An exposed phenylalanine marked the binding site on the bacterial UPF0102 protein A9A59_0213. It lay on a strand, near a hydrophobic loop and helices bearing leucines, alanines and glutamates. All structures and binding outcomes described here were computed, not measured.

Target sequence: MVTPRRRLGDFGERVAAHRLEAAGLTILARNLRIGPHEIDLLARDGDTTVFVEVRTRRGAPGLAAESIDAAKLERLLAAALAYCEREALDPDTTRIDVVTVDLDAGGRARAIHHFRGVGIPGL

Starting minibinder, 81 residues: GLSEEEREELLISIKVHLKAQAVTLRYIFKRAGVPSSIWKPILAVFKELIDKVSVLLGRGGSEDDKKFSSHLFSEKSDDDQ

Predicted complex (target, then binder):
């Protein structure tokens, strides 16, 4: 059974994927597992491989950004490096993005923000 | 100048970048074996900046900020790498 929190996250990830595609990125994978870690979205922006963290909250614009989870981001960094090692990908050709989705009371996306390149490439 | 909404969006963007950069630096320092006596003061600068931005947003002392700070300064290590 899908919990209300899981359903919110799943919807937010679909919204984020659509927003990234509209911005010209290609979605390569969703919910990609790397060992014990999961990458919300894997995308390509030209020659750059993009690891995307998606945060979804219901409420005023900015609440999703306030909920950024340090532990989740740290695991994403570990997963991104593991992906680079597995695929023999130069980390300098990668990027970490965050997409935040703030939903209104009716479940519609009232604000979507794409924060490009928030990490340090080449870990 | 900036509308209230534009100002808020800018401050939120600054906060997101500060948080992500702090987590990235923590990861790098711990992976490189940098002692906590060195990385904690460096990350404390990021915490101070994040807290100031939160005050400018009218959101100082939030539960999310407290949770973030707690994780940022945790000395837990992952022996699995």

The binder laid its first helix across the site, from target F115 to target L81, with support from its third helix. Below, positions refer to the binder, and residues named by letter and number belong to the target unless labelled otherwise. Each mutant was compared with the baseline, the best design up to that point.

The first mutant swapped V to W at position 16, where the first helix rested against I68 and F115. It scored below the starting design. Tryptophan kept both contacts, reached V98 and hydrogen-bonded to the A65 backbone, but binder K15 stopped packing against E66, suggesting that the ring disturbed its neighbours.

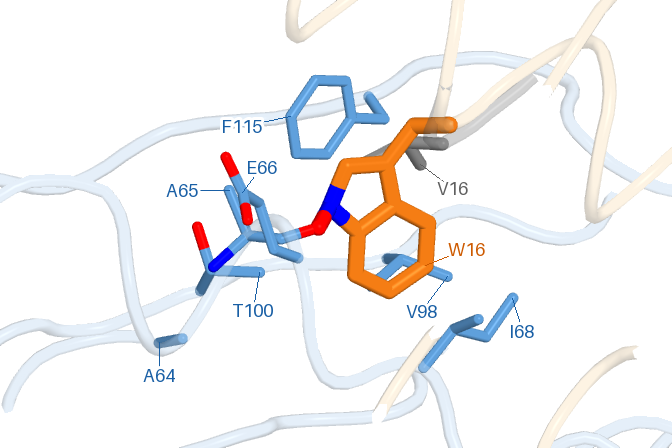
V to W at position 16 near I68, V98 and F115, with the old side chain gray, the new one orange and target residues blue. The close-ups each come from a single predicted structure, whose polar contacts are dashed; the discussion ignores those that don't recur across predictions.

One turn along, A to L at position 20 replaced a methyl group that touched V118. The mutant outperformed the starting design in silico and became the baseline. Leucine contacted L73 and V98 instead, probably filling hydrophobic space that alanine had left open.

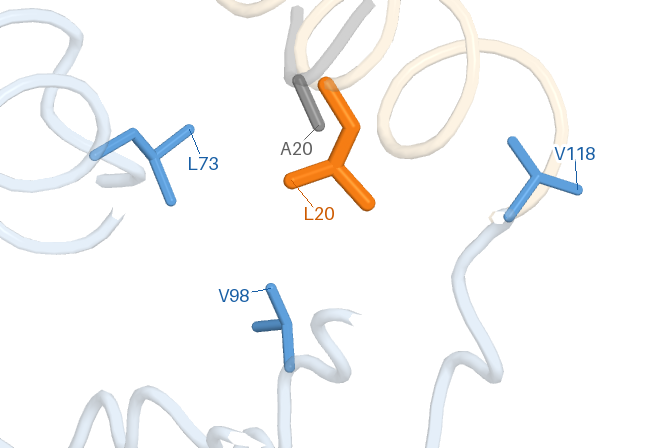
A to L at position 20, with L73, V98 and V118.

Next, H to R at position 17 was paired with H to F at position 71, in the third helix. The former histidine touched F115 and hydrogen-bonded to the R116 backbone; the latter lay on A70 and A71 and hydrogen-bonded to E74. The pair scored below the baseline. Arginine bonded to the backbones of R116 and G117 and traded F115 for V118, while phenylalanine met E74 without a hydrogen bond. Binder K67 also lost its salt bridge to D69. Either swap could have been responsible.

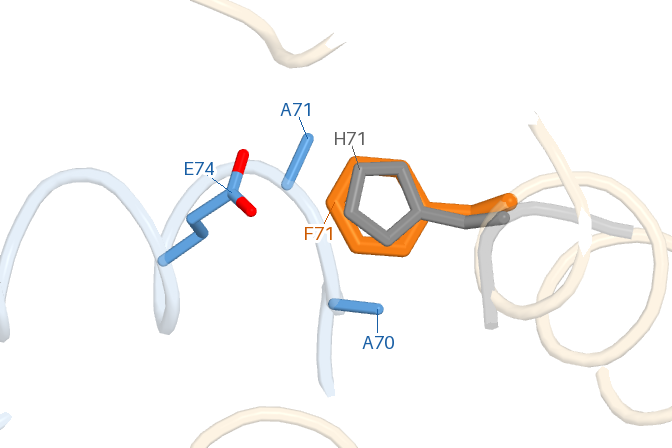
H to F at position 71, with A70, A71 and E74.

Another mutant combined I to F at position 12, V to Y at position 23 and H to Y at position 71. The isoleucine had grazed G62, A65 and F115, the valine sat among A70, L73 and E74, and the histidine met A70, A71 and E74. It scored far below the baseline. No reliable binding arrangement emerged, so crowding at position 23 remained only a conjecture.

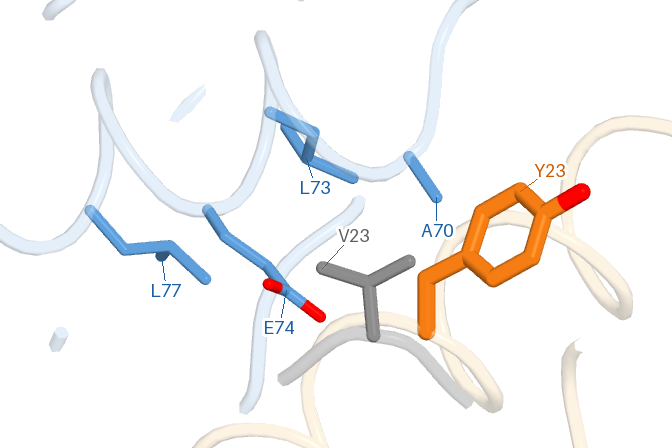
V to Y at position 23, with A70, L73, E74 and L77.

E to R at position 9, L to A at position 20 and D to T at position 65 altered a glutamate skimming H113, the leucine against L73 and V98, and an aspartate near the like-charged E66. This mutant underperformed in silico. Arginine settled on H113 and threonine removed the charge conflict, but alanine reached only V118. Giving up the leucine's packing probably outweighed any benefit.

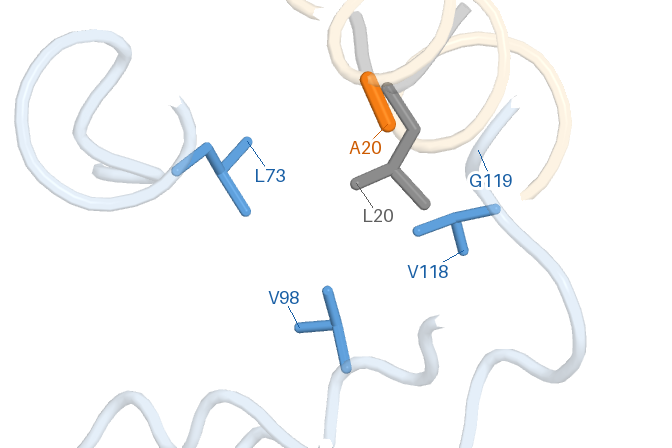
L to A at position 20, with L73, V98 and V118.

H to R at position 17 was then tried alone, replacing the histidine that met F115 and the R116 backbone. It scored below the baseline. Arginine retained the backbone bond and moved from F115 to V118, apparently an unprofitable exchange in this setting.

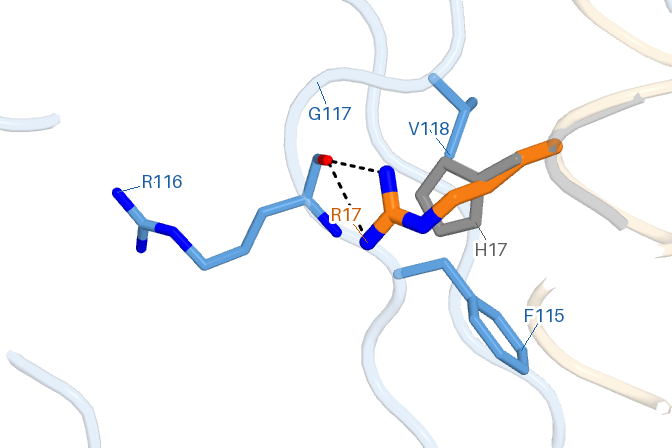
H to R at position 17, beside the stretch from F115 to V118.

S to E at position 13 changed a small first-helix residue lying against F115. The mutant underperformed the baseline in silico. Glutamate still touched the ring, but binder H17 no longer did. A longer, charged side chain may have been poorly suited to this aromatic surface.

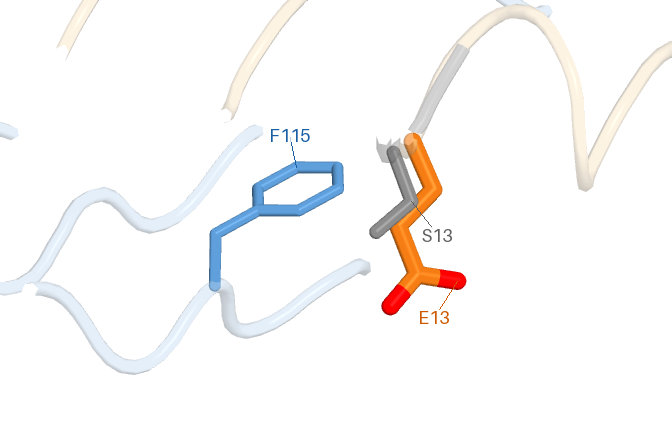
S to E at position 13, beside F115.

E to R at position 8 came with D to A at position 78, in the binder's terminal loop. The glutamate had no lasting target contact, and the aspartate lay near E74. The mutant scored about level with the baseline and was not retained. Arginine brushed P61, while alanine rested on E74 and hydrogen-bonded to it through its own backbone. The contacts did not explain why removing the repulsion brought no net gain.

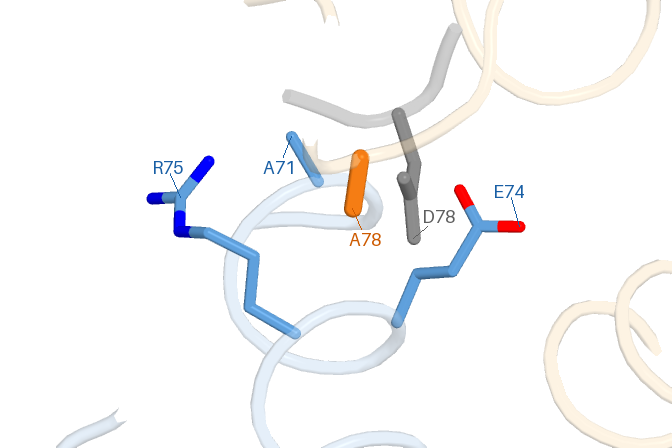
D to A at position 78, with A71, E74 and R75.

L to V at position 20, H to F at position 71 and D to A at position 78 were then combined. The leucine had touched L73 and V98, the histidine A70, A71 and E74, and the aspartate had faced the charge of E74. This mutant scored above the baseline, and all three swaps were carried forward. Valine bridged L73 and V118, phenylalanine covered A70, A71 and E74, and alanine nestled against A71, E74 and R75, its backbone bonding to E74. The last two plausibly formed a nonpolar cover for the target helix, although no swap could be credited alone.

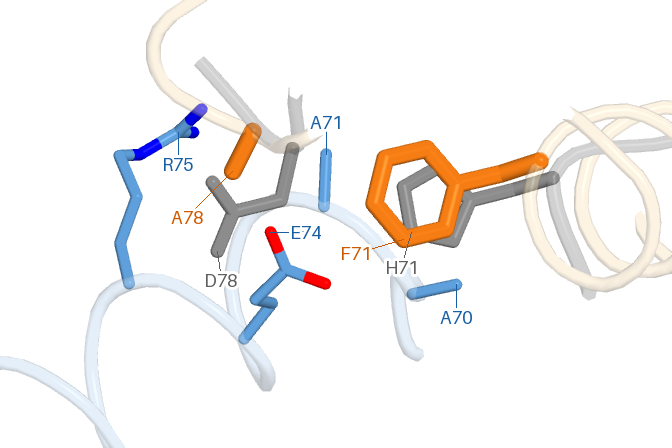
H to F at position 71 and D to A at position 78, with A70, A71, E74 and R75.

V to H at position 23 replaced the valine seated among A70, L73 and E74. The mutant underperformed the new baseline in silico by a wide margin. Histidine kept only A70, and the salt bridge from binder K67 to D69 disappeared. The larger, polar ring probably could not occupy the valine's niche.

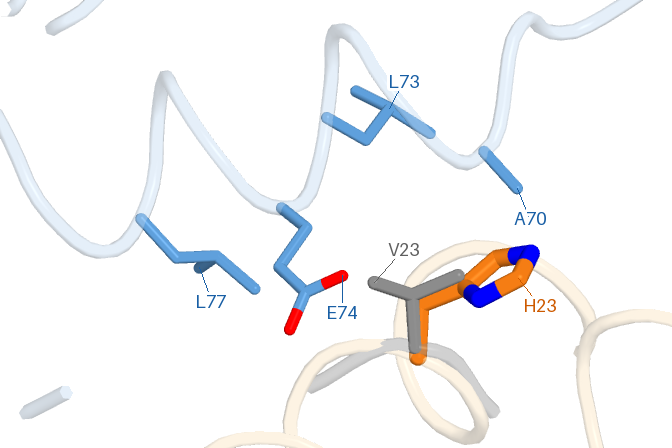
V to H at position 23, with A70, L73, E74 and L77.

A to L at position 78 enlarged the loop residue that met A71, E74 and R75. It scored below the baseline. Leucine touched only E74 and lacked the backbone hydrogen bond, suggesting that its bulk held the loop away from the helix.

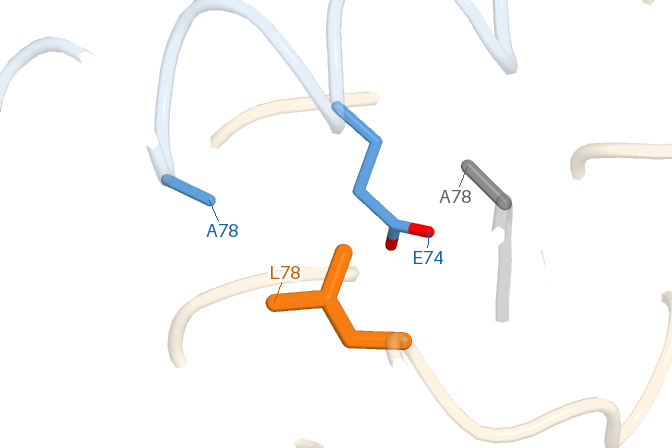
A to L at position 78 near target E74 and A78, with the old binder superimposed on the new pose.

A to D at position 78 put the original residue in place of that same alanine against A71, E74 and R75. The mutant underperformed in silico. Aspartate kept the backbone bond and formed a salt bridge with R75, but lost the alanine's packing. Close nonpolar contact seemed to be worth more here than an exposed ion pair.

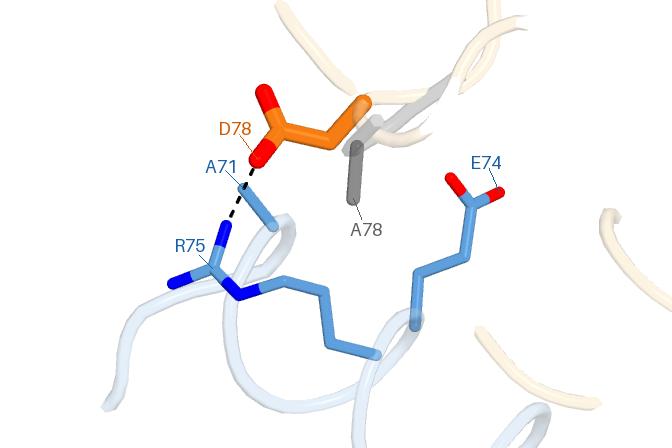
A to D at position 78, with A71, E74 and R75.

The next mutant carried V to A at position 20, F to Y at position 71 and S to D at position 77. The valine had contacted L73 and V118, the phenylalanine A70, A71 and E74, and the loop serine had just reached E74. It scored below the baseline. Tyrosine added a hydrogen bond to E74, but alanine lost L73 and aspartate brought a negative charge near E74, either of which could have offset that bond.

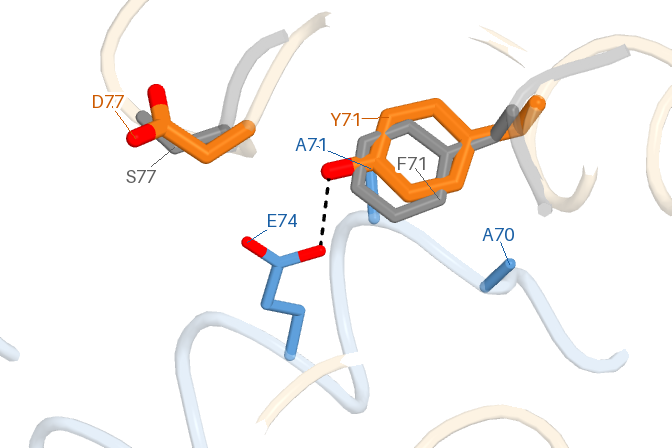
F to Y at position 71 and S to D at position 77, with A70, A71 and E74.

H to R at position 17 was then coupled with F to L at position 29. In this baseline the histidine touched only V118, and the phenylalanine, further along the first helix, had no persistent target contact. The mutant outperformed the baseline in silico and replaced it. Arginine kept V118 and hydrogen-bonded to the R116 and G117 backbones, binder Q21 gained G119, and leucine stayed off the interface. Arginine may have helped here, unlike earlier, because histidine had already lost F115 and R116, leaving less to sacrifice. An indirect contribution from position 29 could not be excluded.

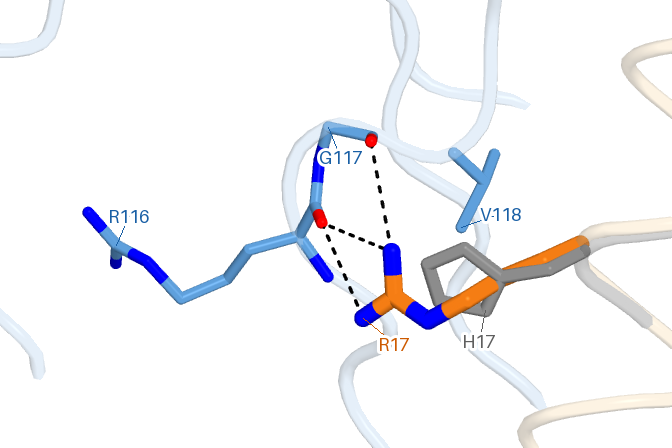
H to R at position 17, with R116, G117 and V118.

S to W at position 13, Q to V at position 21 and T to W at position 24 changed first-helix residues that touched, respectively, F115, G119 with I120, and L77 with I120. The result scored far below the baseline. Both tryptophans kept their predecessors' partners without finding others, and valine lost G119. These modest differences did not explain so large a drop, though the rings may have hindered close seating of the helix.

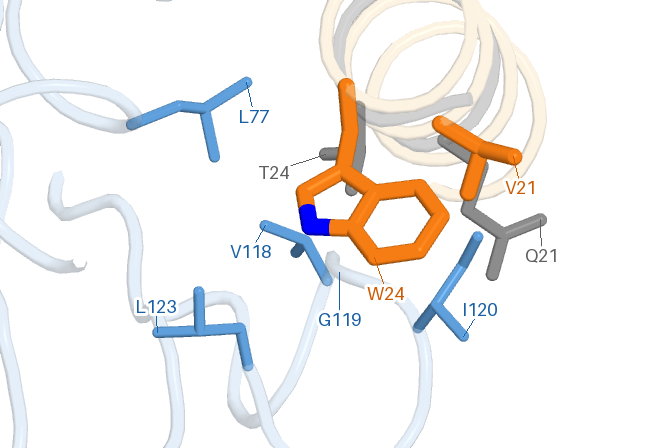
T to W at position 24 and Q to V at position 21, with L77, G119 and I120.

V to F at position 16 accompanied S to H at position 77. The valine now lay against I68, V98 and F115, while the serine grazed E74. This mutant underperformed heavily in silico. Phenylalanine additionally reached A65 and T100, histidine remained peripheral, and binder Q21 lost G119. As with tryptophan, excess bulk at position 16 was the likelier cause, although the swaps were not separated.

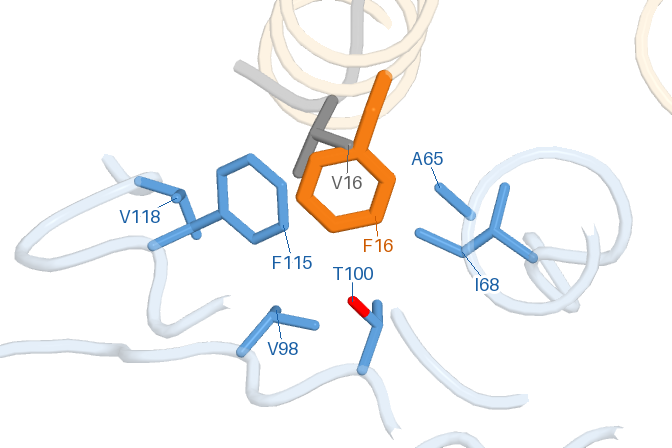
V to F at position 16, with A65, I68, V98, T100 and F115.

S to E at position 13 and A to D at position 78 replaced the serine on F115 and the alanine on A71, E74 and R75. The pair scored below the baseline. Glutamate stayed on F115, and aspartate again exchanged packing for a salt bridge to R75. Each had been unfavourable alone in an earlier baseline, so both probably contributed.

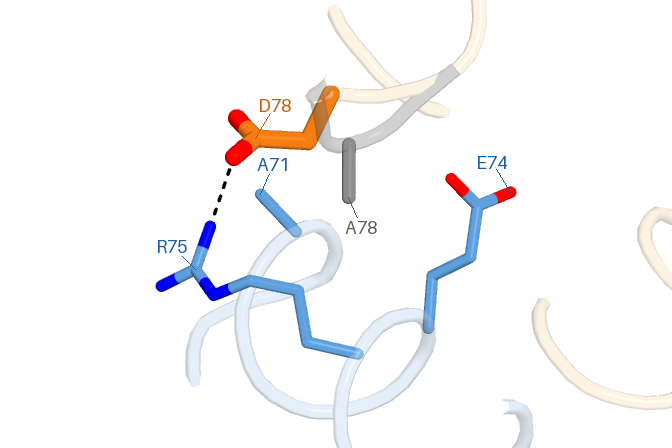
A to D at position 78, shown beside A71, E74 and R75.

The best design overall was therefore the mutant that introduced R at position 17 and L at position 29, having inherited V at position 20, F at position 71 and A at position 78. It scored far above the starting design, and its interface was predicted with confidence.

Final sequence: GLSEEEREELLISIKVRLKVQAVTLRYILKRAGVPSSIWKPILAVFKELIDKVSVLLGRGGSEDDKKFSSFLFSEKSADDQ

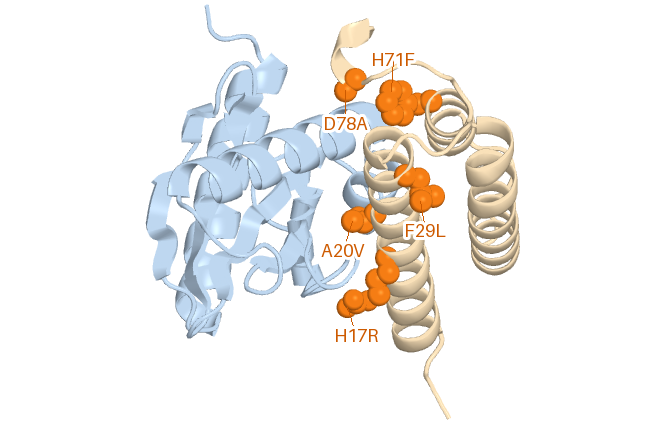
The final complex, with the target pale blue, the binder pale orange and side chains that differ from the start as orange spheres.

For this target, the predictions favoured a helix with compact aliphatic side chains at its centre: valine at position 16 against I68, V98 and F115, valine at position 23 against A70, L73 and E74, and valine or leucine at position 20, large enough to reach L73. Serine at position 13 suited F115, while arginine at position 17 could bond to the backbone of R116 and G117, though it was favoured only alongside other swaps. On the helical side, the preferred combination placed phenylalanine at position 71 and alanine at position 78 around A71 and E74, with binder K15, R26, R59 and K67 pairing with the acidic E66, D69 and E74. The predictions disfavoured designs with large rings at positions 16 or 23, tryptophans at positions 13 and 24 together, acidic residues at positions 13 or 78, or leucine at position 78. Throughout, a close fit appeared to matter more for predicted binding than additional contacts did.